# Side-chain swaps in an antibody Fv against a GNAT family N-acetyltransferase

A lone tryptophan marks the binding site on this GNAT family N-acetyltransferase. It sits on a strand, in a surface that also offers charged side chains and a loop rich in prolines and aromatic rings. All structures and binding outcomes described here are computed, not measured.

Target: MPTTSLPAFRTATAADIPAIVTLVESAYRGDSGRLGWTTESDLLDGRRTDAEGVAALLDQADSVILLAERDGELLACCHVERQQEAGYFGMFAVNPLLQNGGIGKALLAEAERYAREQWQCLAMRMTVIEQRAELIEWYERRGYQRTGEYRPFPYGDERFGIPRRDDLRFEWMVKTLGCVA

Starting Fv: VH: QVQLVESGGGVVRPGRSLRLSCAASGFTFSKYAMNWVRQAPGKGLEWVAYIMNKGSEKYYRDSVKGRFTISRDDSKNTLYLQMNSLRTEDTAVYYCARAEMYLRGFDYILEYIDVWGLGTTVTVSS VL: DIVMTQSPLSLSVTPGEPASISCRSSQSLFESAASRNVDWYLQKPGHSPQLLIYLVSKRFSGVPDRFSGSGSGTEYTLKISRVEAEDVGVYYCMQDNIGLYTFGQGTKLEIK

The two are predicted to dock like this:
């Protein structure tokens, strides 16, 4: 009789950096990335992160990487940062070989709880490449709203990947976080 | 050391044109958005124009739209402002300003102006 | 468009005493869907502006720790815990929205 244990959540330390880099790269690029719903493989080529980039996130005040683990295996991660009265949610990666098991939903809910409880954030915000329709719809099902506010894609800066298209841009999405009664 | 040096200012009559240049050094110019900000004599700072890296997007304050054109030549590490149909209210010191990106992982969240040039003076008078 | 209103417009401070400069936005920077923040600049007499604080509260490299920024919504504050003679100049807040920056009017700081 198979049992699915709930994932455990924790904040990352420097020791977790190699596993985080591996997970993020697998979720965002290459053939394995094409199987996951967080993929950018049709839009972008090249490296999305490295150990120095992840370390910089861990070195900042009010900036954490949340990990979802089960049986010692890293299943998903995200970055959460305080920006005034809102949290910022990014670097969202789920192991692309996992089925739709709700791990992404659980991690997003944990990020929202963390921002609300640790920083008293009133909202959670993110940027999403507007061409990622499936991801946008996924966030909408979690109560996020498209804002219609955009940021240009910084063509020629490979820190953001190597674009396959010339019409990329980021859209802000936002969700109001409820008060705890 | 990061450096921005403006040139091309001068004294001109209303209705005439000037072209400002900003020479950049000490950083990879093509990776940064750039701005022009001006300051009229005895007045505060006023943003004028913005250009994204590679020139993909340009924005202007309303009072200069249609008259001013921001441009860049990344091969020469140079920012430009073409100012046509100059008016007396365009009299100011013009600063070149670099926008640094605030990056979180591989997310581009926002920008802030971190480096200012020395300024070049434009005087429009009859 | 967002208007940034500074208060006071002029400030005279005894050396060693604290100073506080306020900046109010015409609408909440939190309630905007876009991430909008406040930066602070100092323009010393005869010089170009220099960045002090970005993202409301982050000190730029080389800025002394006597400078601090805070705020949210419509109210933002720059504090100097102990004013020194070198702090003389005009302080500007700026609303940073990609490609659409708006400055406050400036606050002139003088030493008594």
């Amino acid at each position: 009789m198979p049992t699915t244990s709930l994932p455990a959540f924790r904040t990352a330390t420097a020791a977790d950096i190699p596993a985080i880099v591996t997970l993020v790269e697998s979720a965002y690029r290459g053939d394995s990335g094409r199987l996951g719903w967080t993929t950018e493989s049709d839009l972008l080529d090249g490296r999305r992160t490295d150990a120095e980039g992840v370390a910089a996130l861990l070195d900042q005040a009010d900036s954490v990487i949340l990990l979802a683990e089960r049986d010692g295996e890293l299943l998903a991660c995200c970055h959460v940062e305080r920006q005034q009265e809102a949290g910022y949610f990014g670097m969202f990666a789920v192991n692309p070989l996992l089925q739709n098991g709700g791990i992404g939903k659980a991690l997003l809910a944990e990020a929202e709880r963390y921002a609300r409880e640790q920083w008293q954030c009133l909202a959670m915000r993110m940027t999403v490449i507007e061409q990622r329709a499936e991801l946008i719809e996924w966030y909408e099902r979690r109560g996020y709203q498209r804002t219609g506010e955009y940021r240009p894609f910084p063509y020629g800066d490979e820190r953001f990947g190597i674009p396959r298209r010339d019409d990329l841009r980021f859209e802000w999405m936002v969700k109001t976080l409820g008060c705890v009664a | 050391q990061v450096q921005l040096v403006e040139s091309g200012g001068g004294v001109v009559r209303p209705g005439r044109s000037l072209r400002l240049s900003c020479a950049a050094s000490g950083f990879t110019f093509s990776k940064y958005a750039m701005n022009w900000v001006r300051q009229a004599p005895g007045k505060g700072l006023e943003w004028v124009a913005y250009i994204m890296n590679k020139g993909s997007e340009k924005y202007y304050r309303d009072s200069v739209k249609g008259r001013f054109t921001i441009s860049r030549d990344d091969s020469k590490n140079t920012l430009y402002l073409q100012m046509n149909s100059l008016r007396t209210e365009d009299t100011a010191v013009y600063y070149c300003a670099r926008a640094e990106m605030y990056l979180r992982g591989f997310d581009y969240i926002l920008e802030y102006i971190d480096v200012w040039g020395l300024g070049t003076t434009v005087t429009v008078s009859s | 468009d967002i208007v940034m209103t500074q208060s006071p417009l002029s400030l005279s401070v005894t050396p060693g005493e604290p100073a506080s400069i306020s900046c109010r936005s015409s609408q909440s920077l939190f309630e905007s869907a876009a991430s909008r923040n406040v930066d602070w600049y100092l323009q010393k007499p005869g010089h170009s502006p220099q960045l002090l604080i970005y993202l409301v509260s982050k000190r730029f490299s080389g800025v002394p720790d006597r400078f601090s920024g805070s705020g949210s919504g419509t109210e933002y504050t720059l504090k100097i815990s102990r004013v020194e003679a070198e702090d003389v100049g005009v302080y500007y807040c700026m609303q940073d929205n990609i490609g659409l920056y708006t400055f406050g009017q400036g606050t002139k700081l003088e030493i008594k």

Numbering runs sequentially along each chain, without an antibody scheme. Binder residues are labelled heavy or light, and all others belong to the target. Each mutant is compared with the baseline, the best design up to that point.

## Heavy Tyr102His + heavy Tyr108Val + light Ala33Trp

In CDR-H3, heavy Tyr102 hydrogen-bonds to Glu81, and heavy Tyr108 lies against Arg151, Phe160 and Phe170. In CDR-L1, light Ala33 touches Thr147 and Glu149. With these swaps in place, the Fv is predicted to bind about as before.

The pose shifts. The histidine finds no steady partner, the valine meets Pro154 and Phe170, and the tryptophan adds Val174 and a backbone hydrogen bond to Arg125. Gains may offset losses, and the starting Fv remains the baseline.

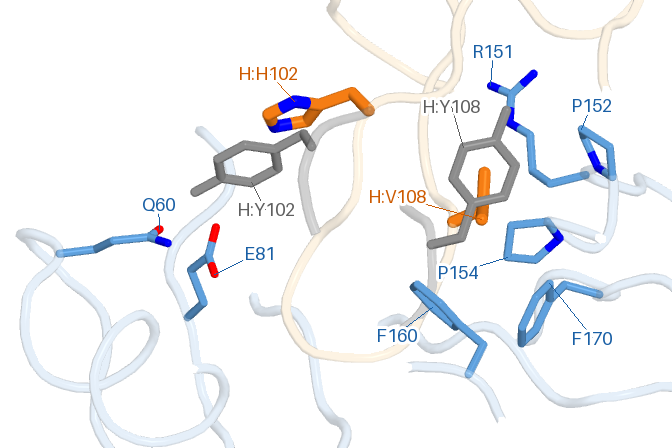
Heavy Tyr108Val + heavy Tyr102His near Glu81, Pro154 and Phe170, with old side chains gray, new ones orange and target residues blue. Here and below, any dashes link polar atoms that lie close in one sampled model; a bond that most other predictions lack is treated as absent in the text.

## Heavy Lys54Asn + heavy Ile109Tyr + light Leu29Ser

Heavy Lys54 in CDR-H2 rests on Tyr155. Heavy Ile109 in CDR-H3 touches Tyr88 and Trp172, its backbone bonding to Arg151, while light Leu29 in CDR-L1 has no steady partner. If all three swaps are made, predicted binding goes up, and they enter the baseline.

The tyrosine lies against Pro154 and Phe160 and hydrogen-bonds to the Pro152 backbone, while heavy Tyr108 takes over Trp172. The serine's backbone bonds to Arg125, and the asparagine only grazes Tyr155. An aromatic ring plausibly suits the proline-rich loop, but no single swap can be credited.

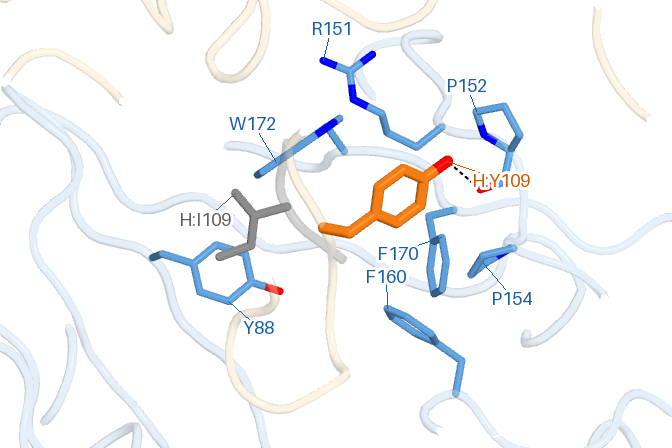
Heavy Ile109Tyr with Tyr88, Pro152, Pro154, Phe160 and Trp172.

## Heavy Tyr108Leu

Heavy Tyr108 now hydrogen-bonds to Gln83 and contacts Tyr88, Thr127 and Trp172. Following the swap to leucine, the modelled complex is about equally stable, and the baseline stands. Leucine retains Tyr88 and Trp172, suggesting that nonpolar contact is enough here.

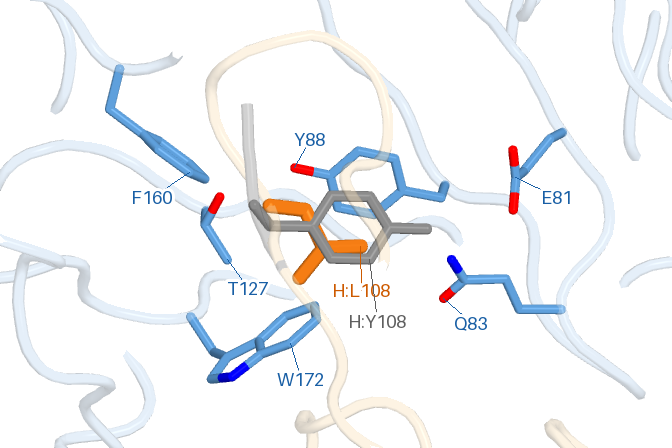
Heavy Tyr108Leu with Gln83, Tyr88 and Trp172.

## Light Asn97Met

Light Asn97 in CDR-L3 hydrogen-bonds to Arg151. In predicted binding, methionine is neither a gain nor a loss, and it is not kept. It makes no steady contact, though light Ser32 gains a backbone bond to Arg125. The lost bond may be minor or compensated.

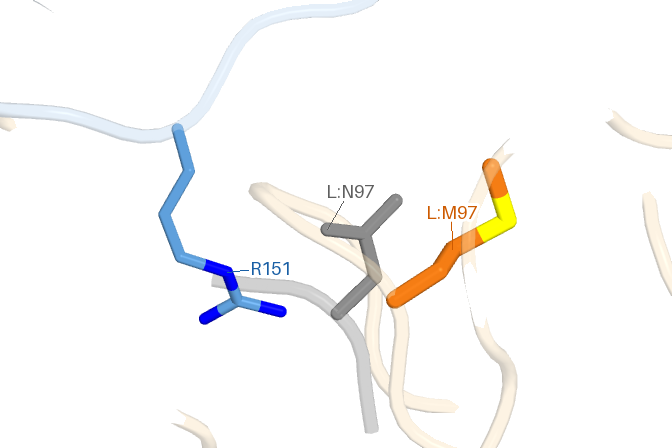
Light Asn97Met beside Arg151.

## Light Arg36Asn

Light Arg36 in CDR-L1 bonds to Gln84 through its backbone. Versus the baseline, the asparagine mutant is expected to be an equally good binder, so arginine stays. The backbone bond survives, and a new hydrogen bond to Gln83 perhaps only repays the cost of displacing water.

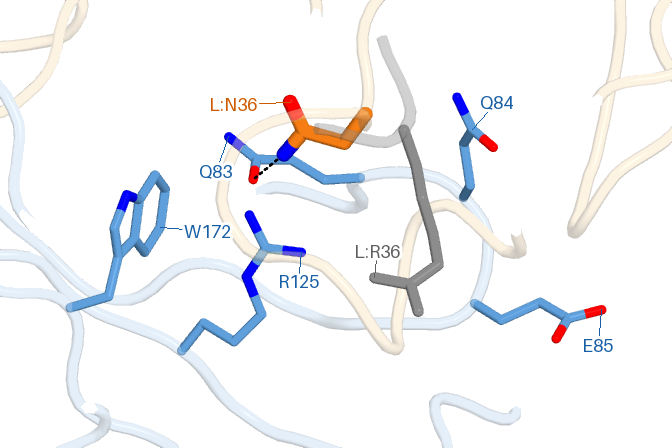
Light Arg36Asn with Gln83 and Gln84.

## Light Ser35Met + light Asn97Ser + light Ile98Met

Light Ser35 in CDR-L1 brushes Arg151. In CDR-L3, light Asn97 bonds to that arginine, and light Ile98 touches it and Pro152. Once the swaps are made, the Fv is predicted to bind much as before, and none is retained.

Light Met35 reaches Gln83, light Ser97 loses contact, and light Met98 keeps only Arg151. These small changes may cancel.

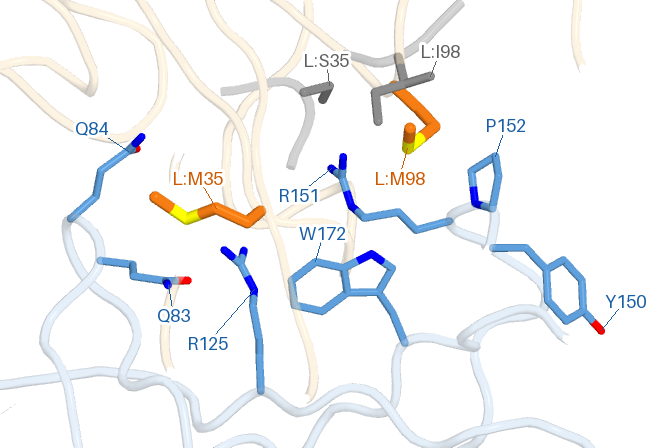
Light Ser35Met + light Ile98Met near Gln83, Arg151 and Pro152, with the old binder laid onto the new pose.

## Heavy Glu57Tyr

Heavy Glu57 in CDR-H2 sits against Pro152. If it becomes tyrosine, computed binding stays put, as does the baseline. Tyrosine keeps Pro152 and adds a hydrogen bond to the Leu168 backbone, apparently of little net value.

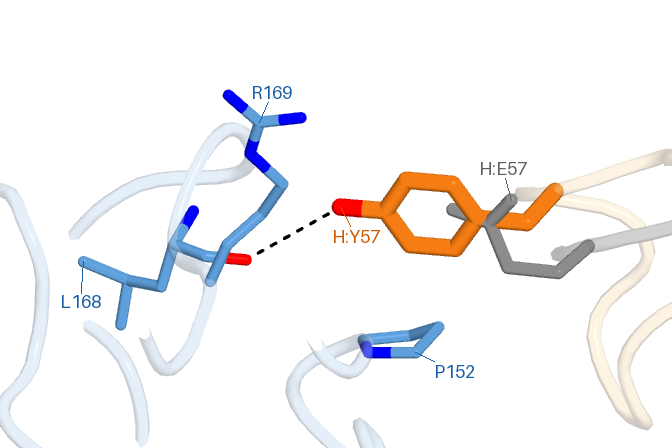
Heavy Glu57Tyr with Pro152 and Leu168.

## Heavy Phe106Asp + light Ala34Gln + light Asn97Trp

In this baseline, heavy Phe106 in CDR-H3 touches Thr49 and Gly53, light Ala34 in CDR-L1 touches Trp172, and light Asn97 bonds to Arg151. Following the swaps, the complex is predicted to be similarly stable, so they are set aside.

The aspartate forms a salt bridge with Arg48. The glutamine keeps Trp172 and bonds to Glu149 and, through its backbone, Arg125, while light Trp97 merely skims Glu149. The new polar contacts may just replace what is lost.

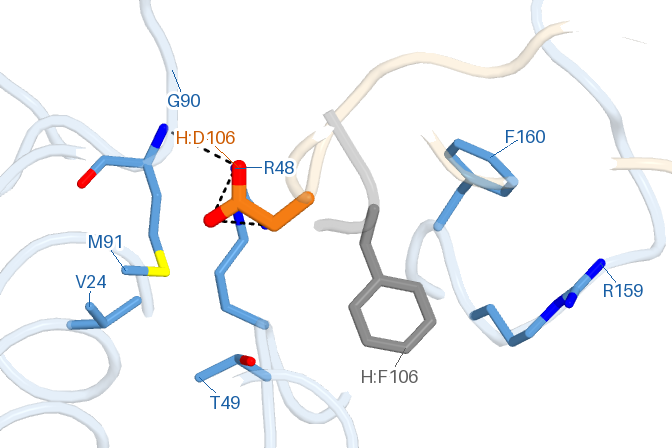
Heavy Phe106Asp with Val24, Arg48 and Thr49.

## Heavy Gly105Arg + heavy Asp107Glu + light Ile98Leu

In CDR-H3, heavy Gly105 grazes Arg48 and Leu57, while heavy Asp107 pairs with Arg48, touches Gly90 and hydrogen-bonds to Met91 and Thr127. Light Ile98 contacts Arg151 and Pro152. For predicted binding, the trio is neither an advance nor a setback, and the baseline holds.

The arginine forms a salt bridge with Asp50, the glutamate trades Thr127 for Tyr88, and the leucine makes only glancing contact. Looser packing could offset the added charge pair.

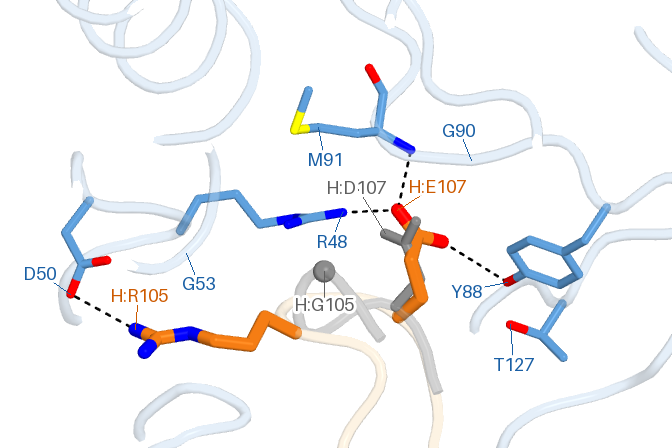
Heavy Asp107Glu + heavy Gly105Arg with Arg48, Asp50 and Tyr88.

## Heavy Asn54Asp + heavy Tyr102Glu + light Ile98Val

Heavy Asn54 and heavy Tyr102 just reach Tyr155 and Gln60, respectively, and light Ile98 lies on Arg151 and Pro152. Against the baseline, this mutant is modelled as a comparable binder and is not carried forward.

The aspartate settles against Tyr155, the glutamate still grazes Gln60, and the valine keeps only Pro152. Neither new acid forms a salt bridge, which may explain the lack of change.

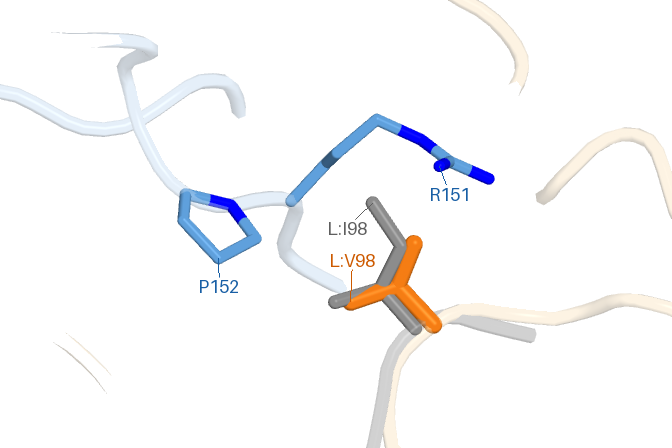
Light Ile98Val with Arg151 and Pro152.

## Heavy Asn53Leu

Heavy Asn53 in CDR-H2 makes only faint contact with Tyr155. Once leucine replaces it, the Fv is predicted to bind more tightly, and this mutant becomes the baseline. Leucine rests on Pro154, whose nonpolar ring probably suits a hydrocarbon side chain better than an amide.

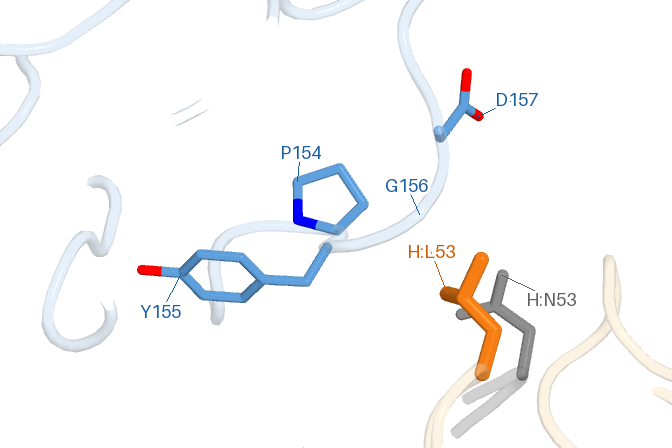
Heavy Asn53Leu with Pro154, Tyr155, Gly156 and Asp157.

## Heavy Asp107Asn

Heavy Asp107 forms a salt bridge with Arg48, touches Gly90 and hydrogen-bonds to Tyr88, Met91 and Thr127. If it becomes asparagine, predicted binding holds level, so aspartate stays. The amide bonds to Arg48 and Thr127 and touches Phe170, suggesting that the charge is dispensable.

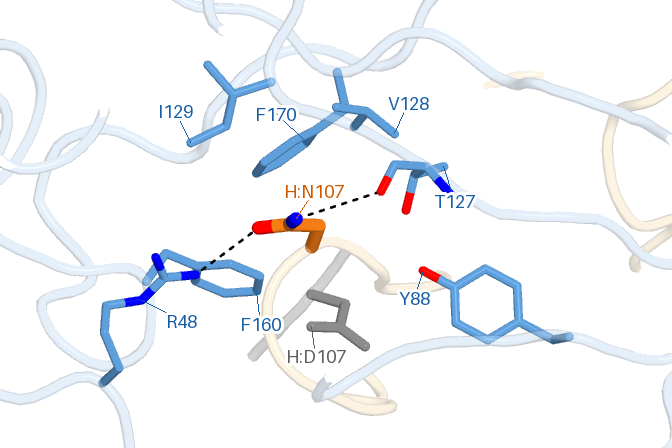
Heavy Asp107Asn with Arg48, Thr127 and Phe170.

## Light Phe30Leu

Light Phe30 in CDR-L1 lies against Leu122 and Ala123. Following the swap to leucine, the modelled complex is more stable, and the swap joins the baseline. Leucine keeps Leu122 and exchanges Ala123 for Glu85. The smaller side chain may fit more easily, though the contacts alone do not explain the gain.

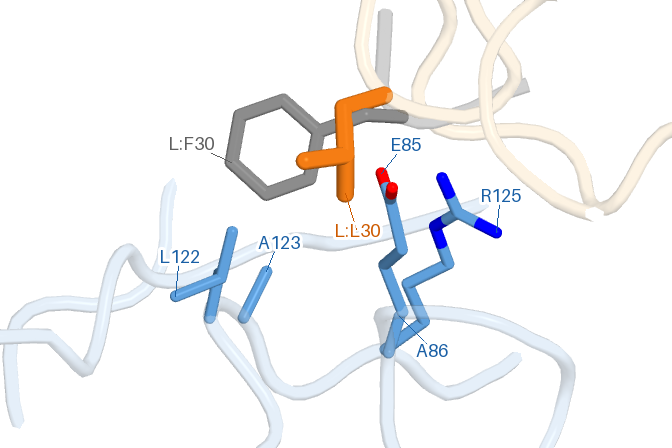
Light Phe30Leu with Glu85, Leu122 and Ala123.

## Light Ile98Met

Light Ile98 now rests on Arg151 alone. In terms of predicted binding, methionine is neither better nor worse, and isoleucine remains. Methionine only brushes Tyr150 and Arg151, so close packing here seems to matter little.

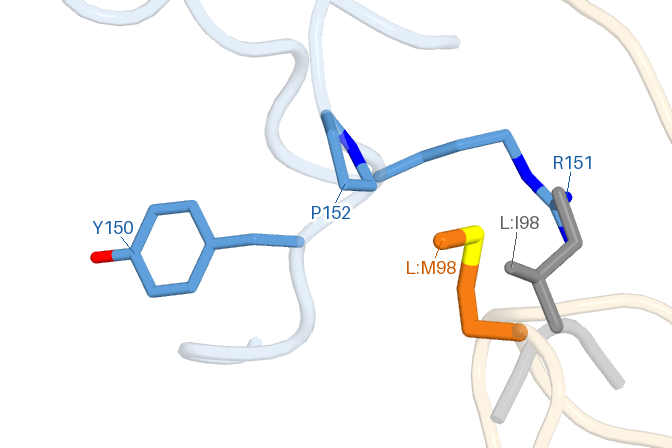
Light Ile98Met with Tyr150, Arg151 and Pro152.

## Heavy Tyr108Leu, revisited

Heavy Tyr108 bonds to Gln83 and lies against it, Tyr88 and Trp172. Versus the current baseline, the leucine mutant is again expected to bind equally well, and it is not adopted. It keeps both aromatic partners, which again suggests that the Gln83 bond is optional.

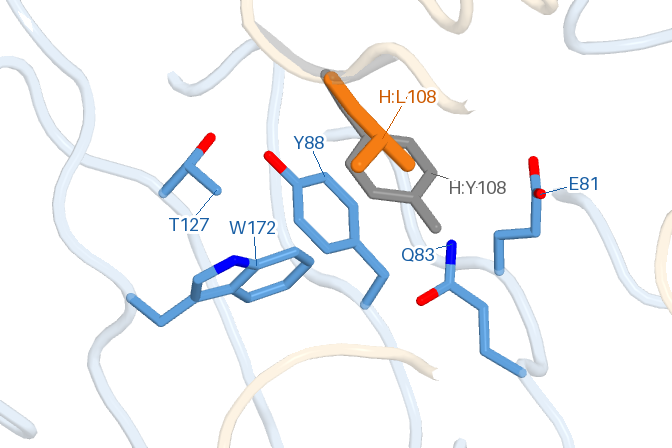
Heavy Tyr108Leu with Gln83, Tyr88, Thr127 and Trp172.

## Heavy Phe106Asn

Heavy Phe106 now contacts Val24, Tyr28, Arg48, Thr49 and Met91, and its backbone bonds to Arg48. With asparagine in its place, the Fv is predicted to bind about as before, leaving the baseline unchanged. Asparagine offers only a hydrogen bond to the Arg48 backbone. The contacts do not explain why so much packing can be spared.

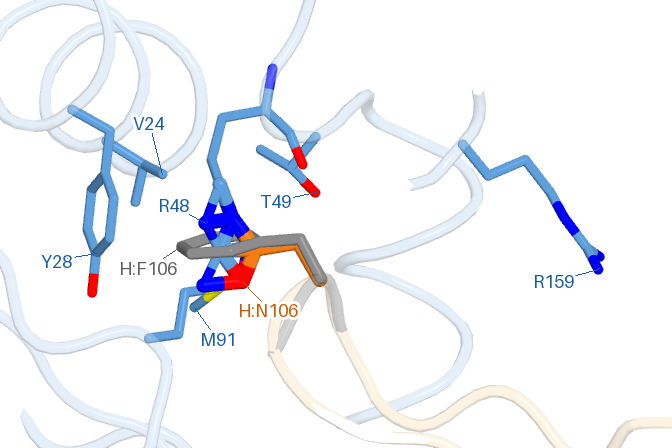
Heavy Phe106Asn with Val24, Tyr28, Arg48 and Met91.

## Heavy Asp107Thr

Heavy Asp107 touches Gly90 and hydrogen-bonds to Tyr88, Met91 and Thr127. If threonine is swapped in, computed binding stays about the same, and aspartate is retained. Only the bond from the binder backbone to Thr127 persists. Since the glutamate mutant lacks even that, no single bond here appears essential.

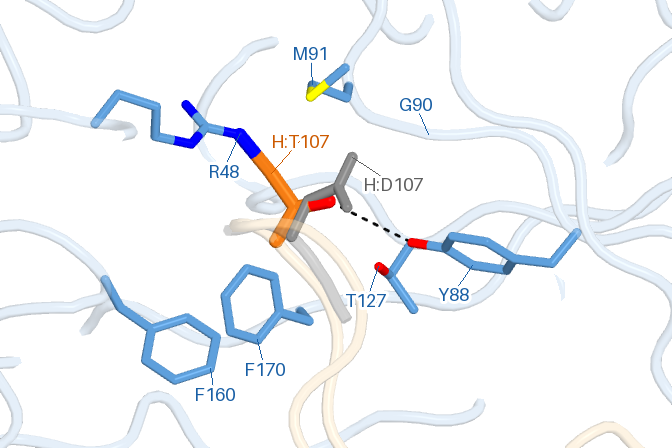
Heavy Asp107Thr with Tyr88, Met91 and Thr127.

## Heavy Asn53Leu + heavy Lys54Asn + heavy Ile109Tyr + light Leu29Ser + light Phe30Leu

The best design overall carries these five swaps. It is predicted to bind far better than the starting Fv, and its interface is modelled with confidence.

Final Fv: VH: QVQLVESGGGVVRPGRSLRLSCAASGFTFSKYAMNWVRQAPGKGLEWVAYIMLNGSEKYYRDSVKGRFTISRDDSKNTLYLQMNSLRTEDTAVYYCARAEMYLRGFDYYLEYIDVWGLGTTVTVSS VL: DIVMTQSPLSLSVTPGEPASISCRSSQSSLESAASRNVDWYLQKPGHSPQLLIYLVSKRFSGVPDRFSGSGSGTEYTLKISRVEAEDVGVYYCMQDNIGLYTFGQGTKLEIK

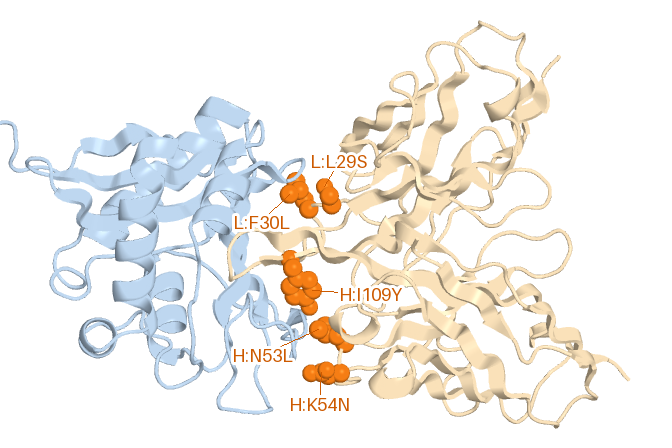
The whole final complex, with the target pale blue, the binder pale orange and side chains that differ from the start as orange spheres.

## What the target wants from a binder

The predictions most clearly favor leucine at two positions: heavy 53, against the loop from Pro154 to Asp157, and light 30, beside Glu85 and Leu122. They also favor, as a set, tyrosine at heavy 109 against Pro154 and Phe160, asparagine at heavy 54 near Tyr155, and serine at light 29 by Arg125.

CDR-H3 carries much of the remaining interface. Heavy 108 covers Tyr88 and Trp172 with either tyrosine or leucine. Heavy Met101 and heavy Leu103 lie on Phe160, and heavy Arg104 pairs with Glu81, although no mutant tests these three. The CDR-L1 backbone supplies hydrogen bonds to Gln84, Arg125 and Glu149. Heavy 106, heavy 107, light 97 and light 98 accept varied side chains.

No mutant is predicted to be plainly worse than its baseline, so the main things to avoid are the displaced residues, especially asparagine at heavy 53 and phenylalanine at light 30. The predictions give little reason to add hydrogen bonds or salt bridges for their own sake, and instead favor nonpolar side chains of the right size.